Biochemist: What is the target?

Structural biologist: The ferric uptake regulation protein of Pseudomonadota, an iron-responsive gene regulator. The site combines nonpolar side chains near its N terminus with nearby acidic residues.

Biochemist: The target's sequence is: MNTLNIAFPLERSEVVSLLQHFKISPTRQRVEIAEFLFQRPQHLSAEKILDGVTRDGNRVSRATVYNTMGLFSNKGVVREVLIDRERVFYDSNPEVHQHLYNVDTGELTDVYDAEVEMIAEPELPEGLKIIDTDIVYKVTSK

The starting nanobody is: DVQLVESGGGLVQPGGSLRLSCAASESISKYYFMAWYRQGPGEQRELVAVIFVVGKANYADSVKGRFTISRDNAKNMVYLLMSNLRPEDTAVYYCNRLNRRPWGQGTQVTVSS

Structure prediction before any mutation:
């Protein structure tokens, strides 16, 4: 059961509140990027974000999108999902830590039923602790 | 893992009110969603209400207008105010982060004449 659509889309005022909650100054361009991002639960590359924001009639540079997504990721507004050096996705729901990456389609999707199976955490050297875990299942059509 | 402890349940007559509380072992301000679920006798656990980190809430149709979810990020608390209770609201109520382990022990609400 996926209930995340209950909260989305976020209206502009809700986007501003969200950014302020995460200690991000809601500049016009940041709000425009966030409005596009929080239309629905989604996993987008910075290039797809740039395309979508531009299609909505907003003028933002590539550099602004990349810097903004880095800021949103650092502050926890989005989750950065790394497939490889050239493939970075930004998840508008940062609480999802498991994803399926379809190597045939290039699409990233959420795994919500993680309660069924837990990944065993490794025993750590002294002085280390785990601060985050991301799991990406790479899949193909059969 | 965050520990969630539910309280405030009890026996109440139809039409009555209860306020459920959920205490979290760590800050909930980083969690986008907090939710209340319930499980009636012989039933599967169902979502009752969900609240977004900055206050937007939504409800199952069966409780809309009667239940109010709220969260106090500063106190690490989530609440469910239940009014005009009906016998079909009888269930164990659970606080959670959108169907994520671990689940708390829940708090029993019984609505009976």
């Amino acid at each position: 059961m996926n209930t995340l659509n209950i909260a989305f889309p976020l209206e502009r005022s809700e986007v501003v509140s969200l950014l302020q909650h995460f200690k991000i100054s809601p500049t016009r361009q940041r709000v425009e990027i966030a409005e596009f991002l929080f239309q629905r639960p989604q996993h987008l590359s910075a290039e797809k974000i740039l395309d979508g924001v531009t299609r909505d009639g907003n003028r933002v540079s590539r550099a602004t999108v990349y810097n903004t997504m880095g800021l949103f990721s650092n502050k926890g507004v989005v989750r950065e999902v790394l497939i490889d050096r050239e493939r970075v996705f930004y998840d508008s729901n940062p609480e999802v830590h498991q994803h399926l990456y379809n190597v045939d389609t290039g699409e990233l999707t959420d795994v919500y039923d993680a309660e069924v199976e837990m990944i065993a955490e490794p025993e750590l050297p002294e002085g280390l602790k785990i601060i985050d875990t991301d799991i990406v299942y790479k899949v193909t059509s059969k | 893992d965050v520990q969630l402890v539910e309280s405030g349940g009890g026996l109440v007559q139809p039409g009555g009110s209860l306020r459920l509380s959920c205490a979290a072992s760590e800050s909930i301000s980083k969690y986008y969603f907090m939710a209340w679920y319930r499980q009636g006798p012989g039933e599967q656990r169902e979502l009752v209400a969900v609240i977004f980190v900055v206050g937007k809430a939504n409800y199952a149709d069966s409780v809309k207008g009667r239940f109010t979810i709220s969260r106090d990020n500063a106190k690490n608390m989530v609440y469910l105010l239940m009014s005009n209770l009906r016998p079909e609201d009888t269930a164990v109520y659970y606080c959670n982060r959108l169907n994520r382990r671990p689940w708390g022990q829940g708090t029993q609400v019984t609505v009976s004449s």

Structural biologist: Numbering is sequential along each chain, with no antibody scheme. All the structures and outcomes here are computed predictions, not measurements.

Biochemist: The first trial makes Y32I, F52L and V54I. Binder Tyr32 touches target Leu18, Phe22, Val77 and Pro94; Phe52 touches Ala7, Leu10 and Leu18; Val54 touches Ser17 and His21. Keep or toss?

Structural biologist: Keep; predicted binding improves, making this the running best. Ile32 holds the same nonpolar patch without tyrosine's hydrogen bond to Val77. Leu52 retains only Leu10, while Ile54 lies against Glu14, Ser17 and Leu18. Aliphatic side chains may fit better here, though no edit is isolated.

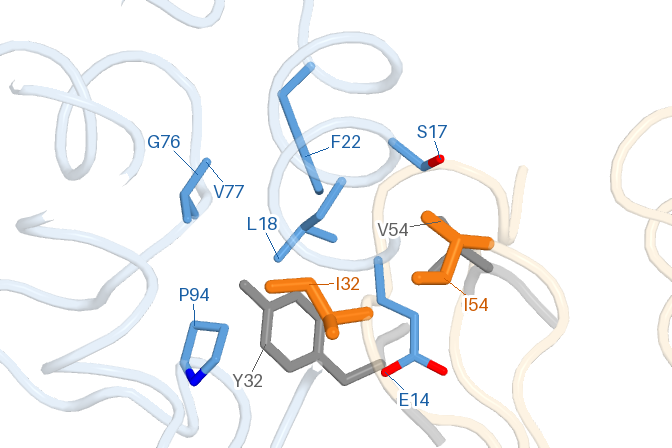
Y32I and V54I near target Leu18 and Phe22, with old side chains gray, new ones orange and target residues blue. Here and below, any dashes link polar atoms that lie close in one sampled model; some don't hold up in repeat predictions, and the text doesn't count them.

Biochemist: Categorise K30R with N58S. Binder Lys30 grazes target Phe22 and Glu95; Asn58 touches Ile6 and hydrogen-bonds to its backbone.

Structural biologist: Predicted affinity-enhancing, so both carry forward. Ser58 preserves the Ile6 contacts and Arg30 only brushes Phe22, leaving the gain unexplained.

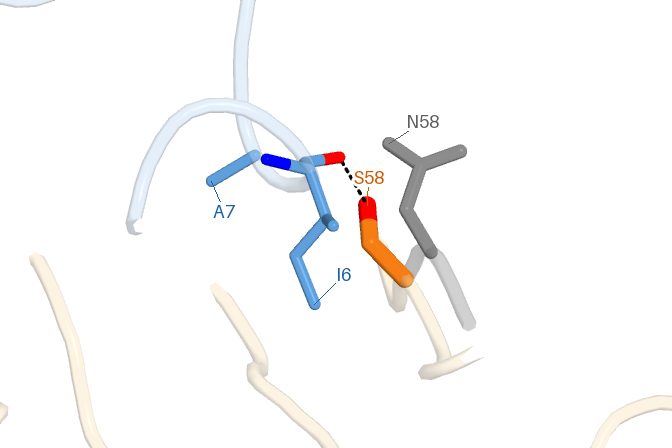
N58S beside target Ile6 and Ala7.

Biochemist: Is the target predicted to be bound less tightly after V53L, I54S and N99R? Binder Val53 rests on target His21, Ile54 on the Glu14 to Leu18 stretch, and Asn99 skims Glu95, Tyr112 and Asp113.

Structural biologist: Yes, far less tightly by prediction, though the placement is too uncertain to read contacts. Serine may forfeit Ile54's helix packing, but any of the three could be responsible.

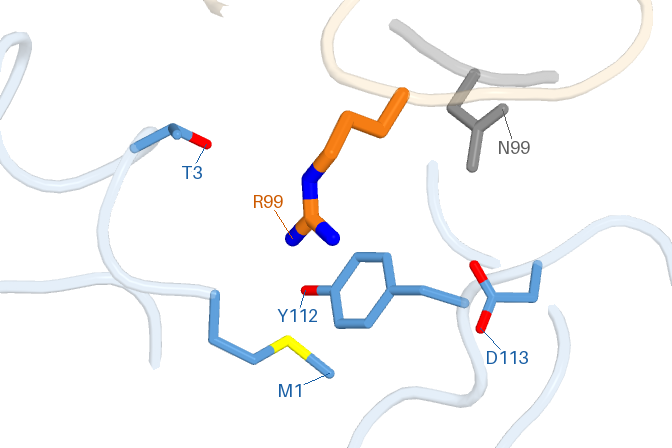
N99R with target Tyr112 and Asp113.

Biochemist: K56R and L98S: keep or toss? Binder Lys56 touches target Leu10, salt-bridges Glu14 and hydrogen-bonds to Pro9's backbone. Leu98, in CDR3, touches Leu4.

Structural biologist: Keep; modelled binding improves, and this becomes the running best. Arg56 retains the salt bridge and bonds to the backbones of both Ala7 and Pro9, plausibly because its guanidinium group offers more donors. Ser98 still touches Leu4, and binder Ile32 gains target Phe38.

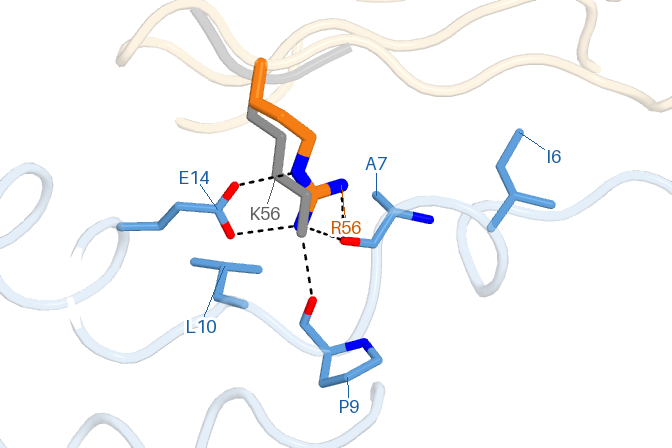
K56R with target Ala7, Pro9 and Glu14.

Biochemist: Categorise R30D, S58N and S98L. Binder Arg30 brushes target Phe22, Ser58 bonds to Ile6, and Ser98 touches Leu4.

Structural biologist: Affinity-reducing in the prediction, so they are dropped. Asp30 stays peripheral, Asn58 adds Ala7, and Leu98 adds Pro94 and Glu95. But binder Val50 loses Leu4 and Ala7, and Ile32 loses Phe38. The larger side chains may unsettle packing elsewhere.

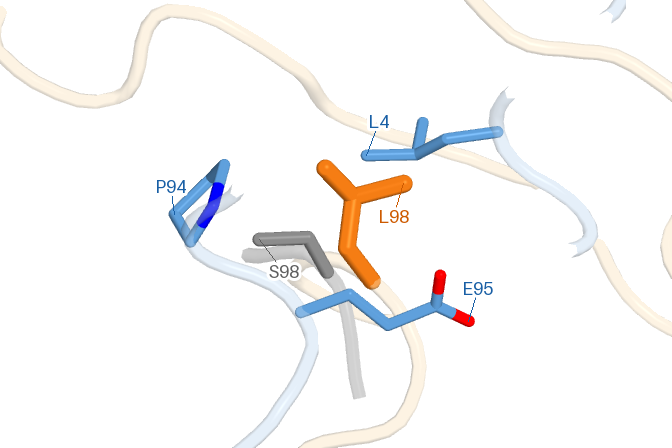
S98L with target Leu4, Pro94 and Glu95.

Biochemist: Does modelled binding weaken with I32M and L52R? Binder Ile32 sits against target Leu18, Phe22, Phe38 and Val77, and Leu52 against Leu10.

Structural biologist: Yes, predicted binding is much weaker. Met32 trades Phe38 for Pro94 and Glu95. Arg52 still meets Leu10, but binder Arg56 loses its bond to Ala7. A charge beside a nonpolar residue is probably costly, though methionine may contribute.

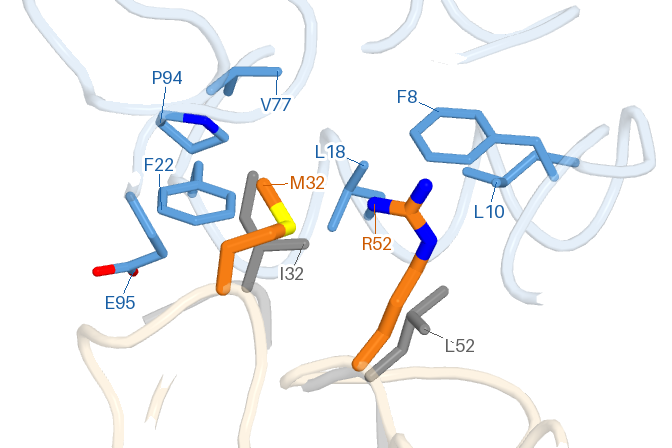
I32M and L52R near target Leu10, Leu18 and Phe22.

Biochemist: Keep or toss F33I with R56S? Binder Phe33 lies among target Leu4, Ala7, Phe8 and Pro94; Arg56 holds Glu14 and the Ala7 and Pro9 backbones.

Structural biologist: Toss; computed binding worsens greatly. Ile33 misses Ala7. Ser56 hydrogen-bonds to Glu14, but the salt bridge and both backbone bonds disappear, presumably because serine is short and uncharged.

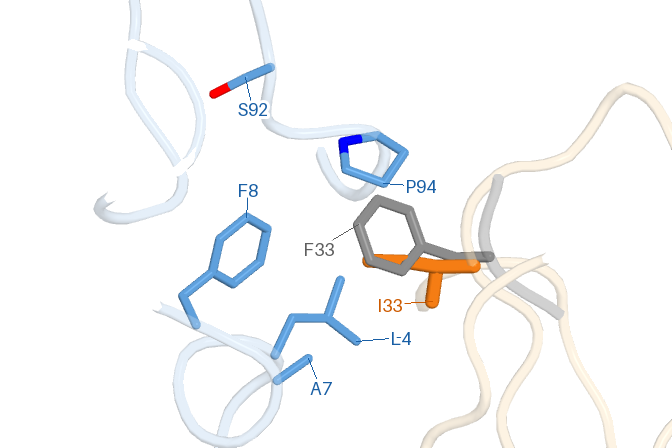
F33I among target Leu4, Ala7, Phe8 and Pro94.

Biochemist: Categorise F33Q with N99Q. Binder Phe33 fills that nonpolar patch, while Asn99 hardly reaches target Glu95 and Asp113.

Structural biologist: Strongly affinity-reducing, as modelled. Gln33 only grazes Ile6, Asn93 and Glu95. Gln99 gains Tyr112 and a backbone bond to Asp113, which apparently cannot make up for the ring's lost packing.

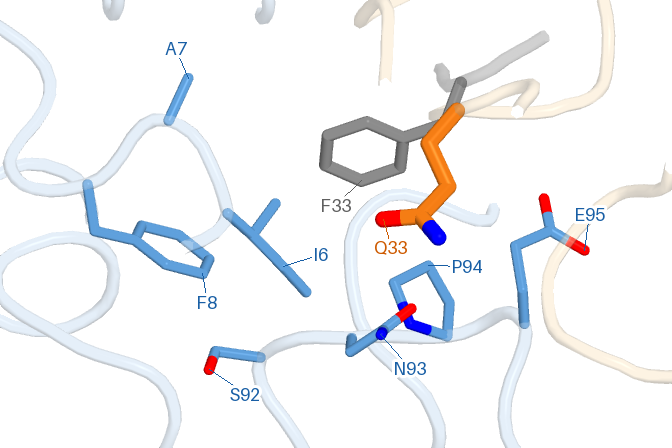
F33Q near target Ile6, Asn93 and Glu95.

Biochemist: Is the target expected to be held less tightly after R30S, I32S and S98L? Binder Arg30 skims target Phe22, Ile32 covers the patch around Leu18, and Ser98 meets Leu4.

Structural biologist: Yes, far less tightly in the model. Ser30 remains marginal and Leu98 adds Glu95, but Ser32 merely brushes Leu18, Phe22 and Gly76. Leaving that hydrophobic surface poorly covered is the likeliest cost.

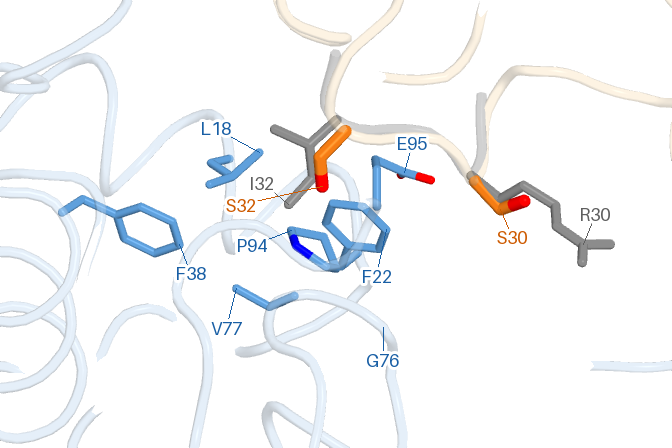
I32S and R30S near target Leu18, Phe22 and Val77.

Biochemist: V50P and Y59F: keep or toss? Binder Val50 touches target Leu4, Ile6 and Ala7; Tyr59 grazes Ile6.

Structural biologist: Either. Predicted binding is about the same, and the running best stands. Pro50 keeps all three contacts, probably because it too is compact and nonpolar, and Phe59 stays peripheral.

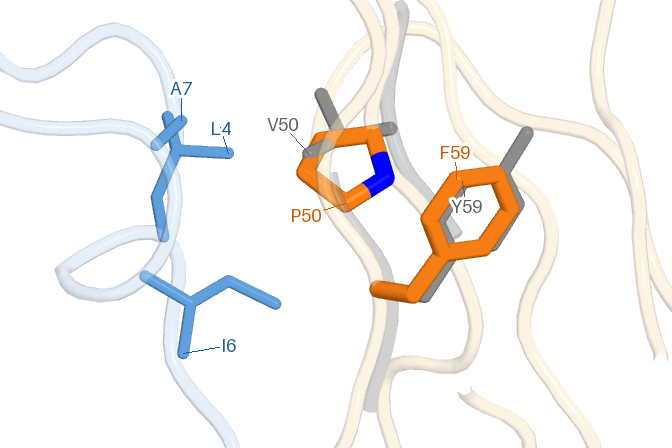
V50P and Y59F beside target Leu4, Ile6 and Ala7.

Biochemist: Categorise R56D with S58I. Binder Arg56 pairs with target Glu14, and Ser58 bonds to Ile6's backbone.

Structural biologist: Predicted to be strongly affinity-reducing, with no reliable placement of the binder. Aspartate could repel Glu14, and isoleucine lacks serine's hydroxyl, but both explanations rest on chemistry alone.

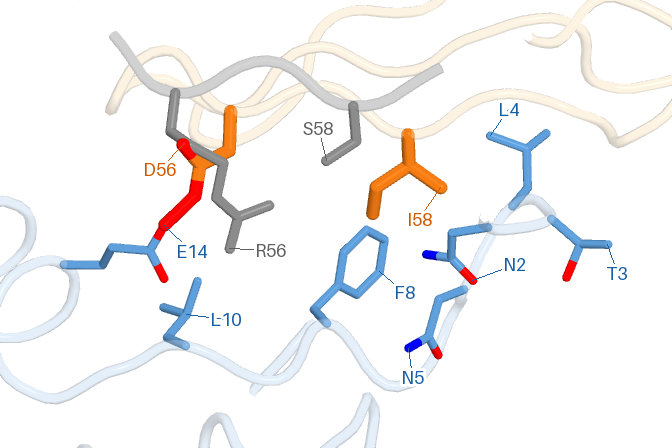
R56D and S58I with target Leu4, Leu10 and Glu14.

Biochemist: Will R56L and S58F loosen predicted binding? They replace the same binder residues, which hydrogen-bond to target Ile6, Ala7 and Pro9.

Structural biologist: Yes, greatly, according to the prediction. Leu56 touches Glu14 and Phe58 touches Ile6 and Ala7, but those hydrogen bonds and the salt bridge vanish. Exposed backbone seems to need polar partners.

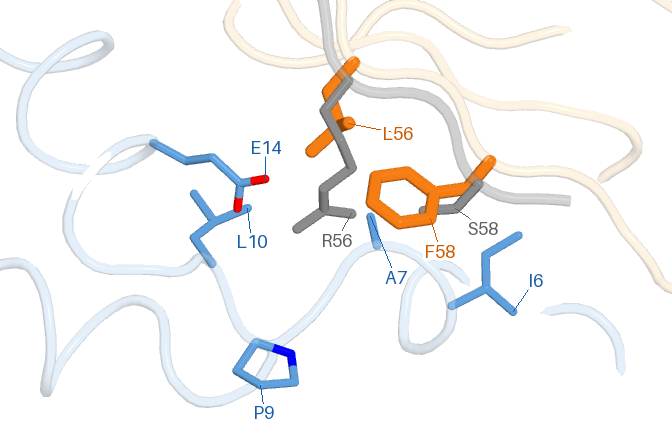
R56L and S58F with target Ile6, Ala7, Pro9 and Glu14.

Biochemist: Keep or toss V53D with R56K? Binder Val53 rests on target His21; Arg56 grips Ala7, Pro9 and Glu14.

Structural biologist: Toss; expected binding worsens sharply. Lys56 keeps arginine's contacts and Asp53 still meets His21, though binder Ile32 loses Phe38 and Ser98 loses Leu4. Since lysine served in earlier designs, partly burying aspartate's charge is the stronger suspect.

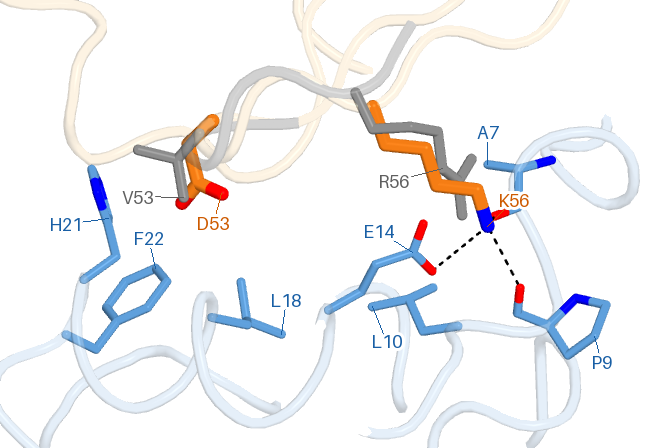
R56K and V53D with target Glu14 and His21.

Biochemist: Categorise F33S, L52F and R56L. Binder Phe33 covers the patch around target Phe8, Leu52 touches Leu10, and Arg56 pairs with Glu14.

Structural biologist: Strongly affinity-reducing as computed, and the binder shifts. Ser33 hydrogen-bonds to Glu95 instead of packing, Phe52 adds Ile6, and Leu56 makes no polar contacts. Losing two apparent anchors probably outweighs the additions.

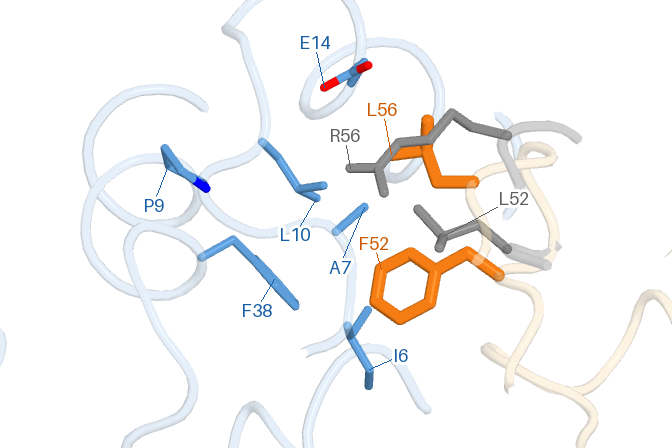
R56L and L52F near target Ile6, Leu10 and Glu14.

Biochemist: Is computed binding looser after L52H, S98Y and R100E? Binder Leu52 touches target Leu10, Ser98 touches Leu4, and Arg100 salt-bridges Asp132.

Structural biologist: Yes, much looser in the prediction. The binder moves, taking His52 to Ile6 and Ala7, and Tyr98 to Thr3. Glu100 loses the bridge and sits near Glu95, so repulsion plausibly adds to the disrupted packing.

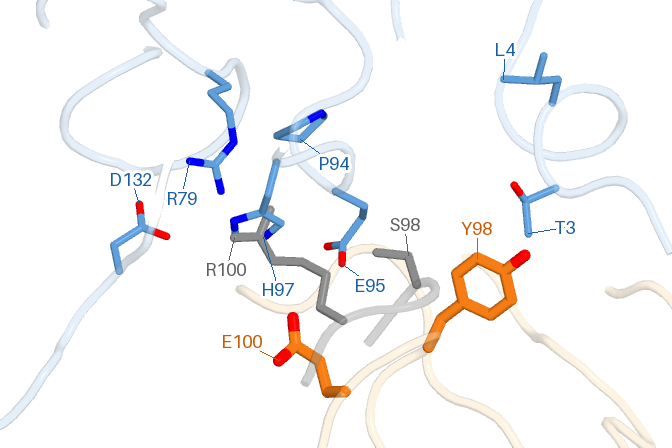
R100E and S98Y with target Thr3, Glu95 and Asp132.

Biochemist: F33E and Y59E: keep or toss? Binder Phe33 contacts target Leu4, Ala7, Phe8 and Pro94, while Tyr59 skims Ile6.

Structural biologist: Toss; predicted binding falls steeply. Glu33 hydrogen-bonds to Thr3 but keeps only Leu4 from that patch, and Glu59 remains marginal. A carboxylate probably suits this nonpolar surface poorly.

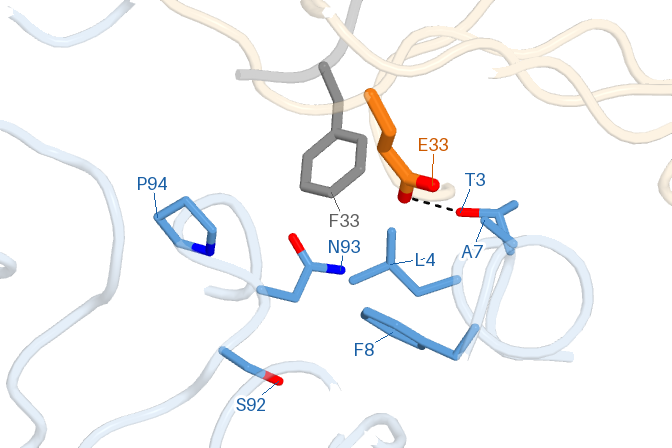
F33E with target Thr3, Leu4 and Phe8.

Biochemist: Which design is best overall?

Structural biologist: The one from the fourth trial, carrying K30R, Y32I, F52L, V54I, K56R, N58S and L98S. It has a confidently modelled interface and is predicted to bind far better than the start.

Its sequence is: DVQLVESGGGLVQPGGSLRLSCAASESISRYIFMAWYRQGPGEQRELVAVILVIGRASYADSVKGRFTISRDNAKNMVYLLMSNLRPEDTAVYYCNRSNRRPWGQGTQVTVSS

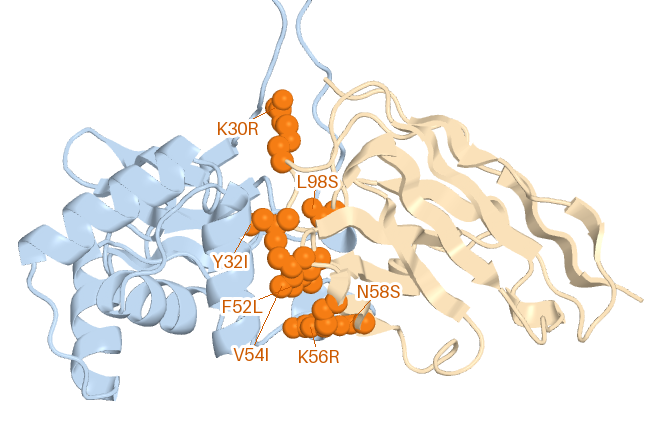
The final complex, with the target pale blue, the binder pale orange and side chains that differ from the start as orange spheres.

Biochemist: So what does this target want from a binder?

Structural biologist: The predictions favor a hydrophobic core with polar anchors, although edits came in groups, so individual roles are inferred. In CDR1, they favor Ile32 against target Leu18, Phe22, Phe38 and Val77, and Phe33 against Leu4, Ala7, Phe8 and Pro94. In CDR2, they favor valine or proline at 50, Leu52 on Leu10, and Val53 and Ile54 along the helix from Glu14 to His21.

Binder position 56 seems to need a long, positive side chain, preferably arginine, to reach target Glu14 and the Ala7 and Pro9 backbones. Small Ser58 bonds to Ile6, Ser98 fits beside Leu4, and Arg100 pairs with Asp132. The predictions discourage polar or charged replacements in the core, bulk at 58 or 98, and acidic residues facing Glu14 or Glu95.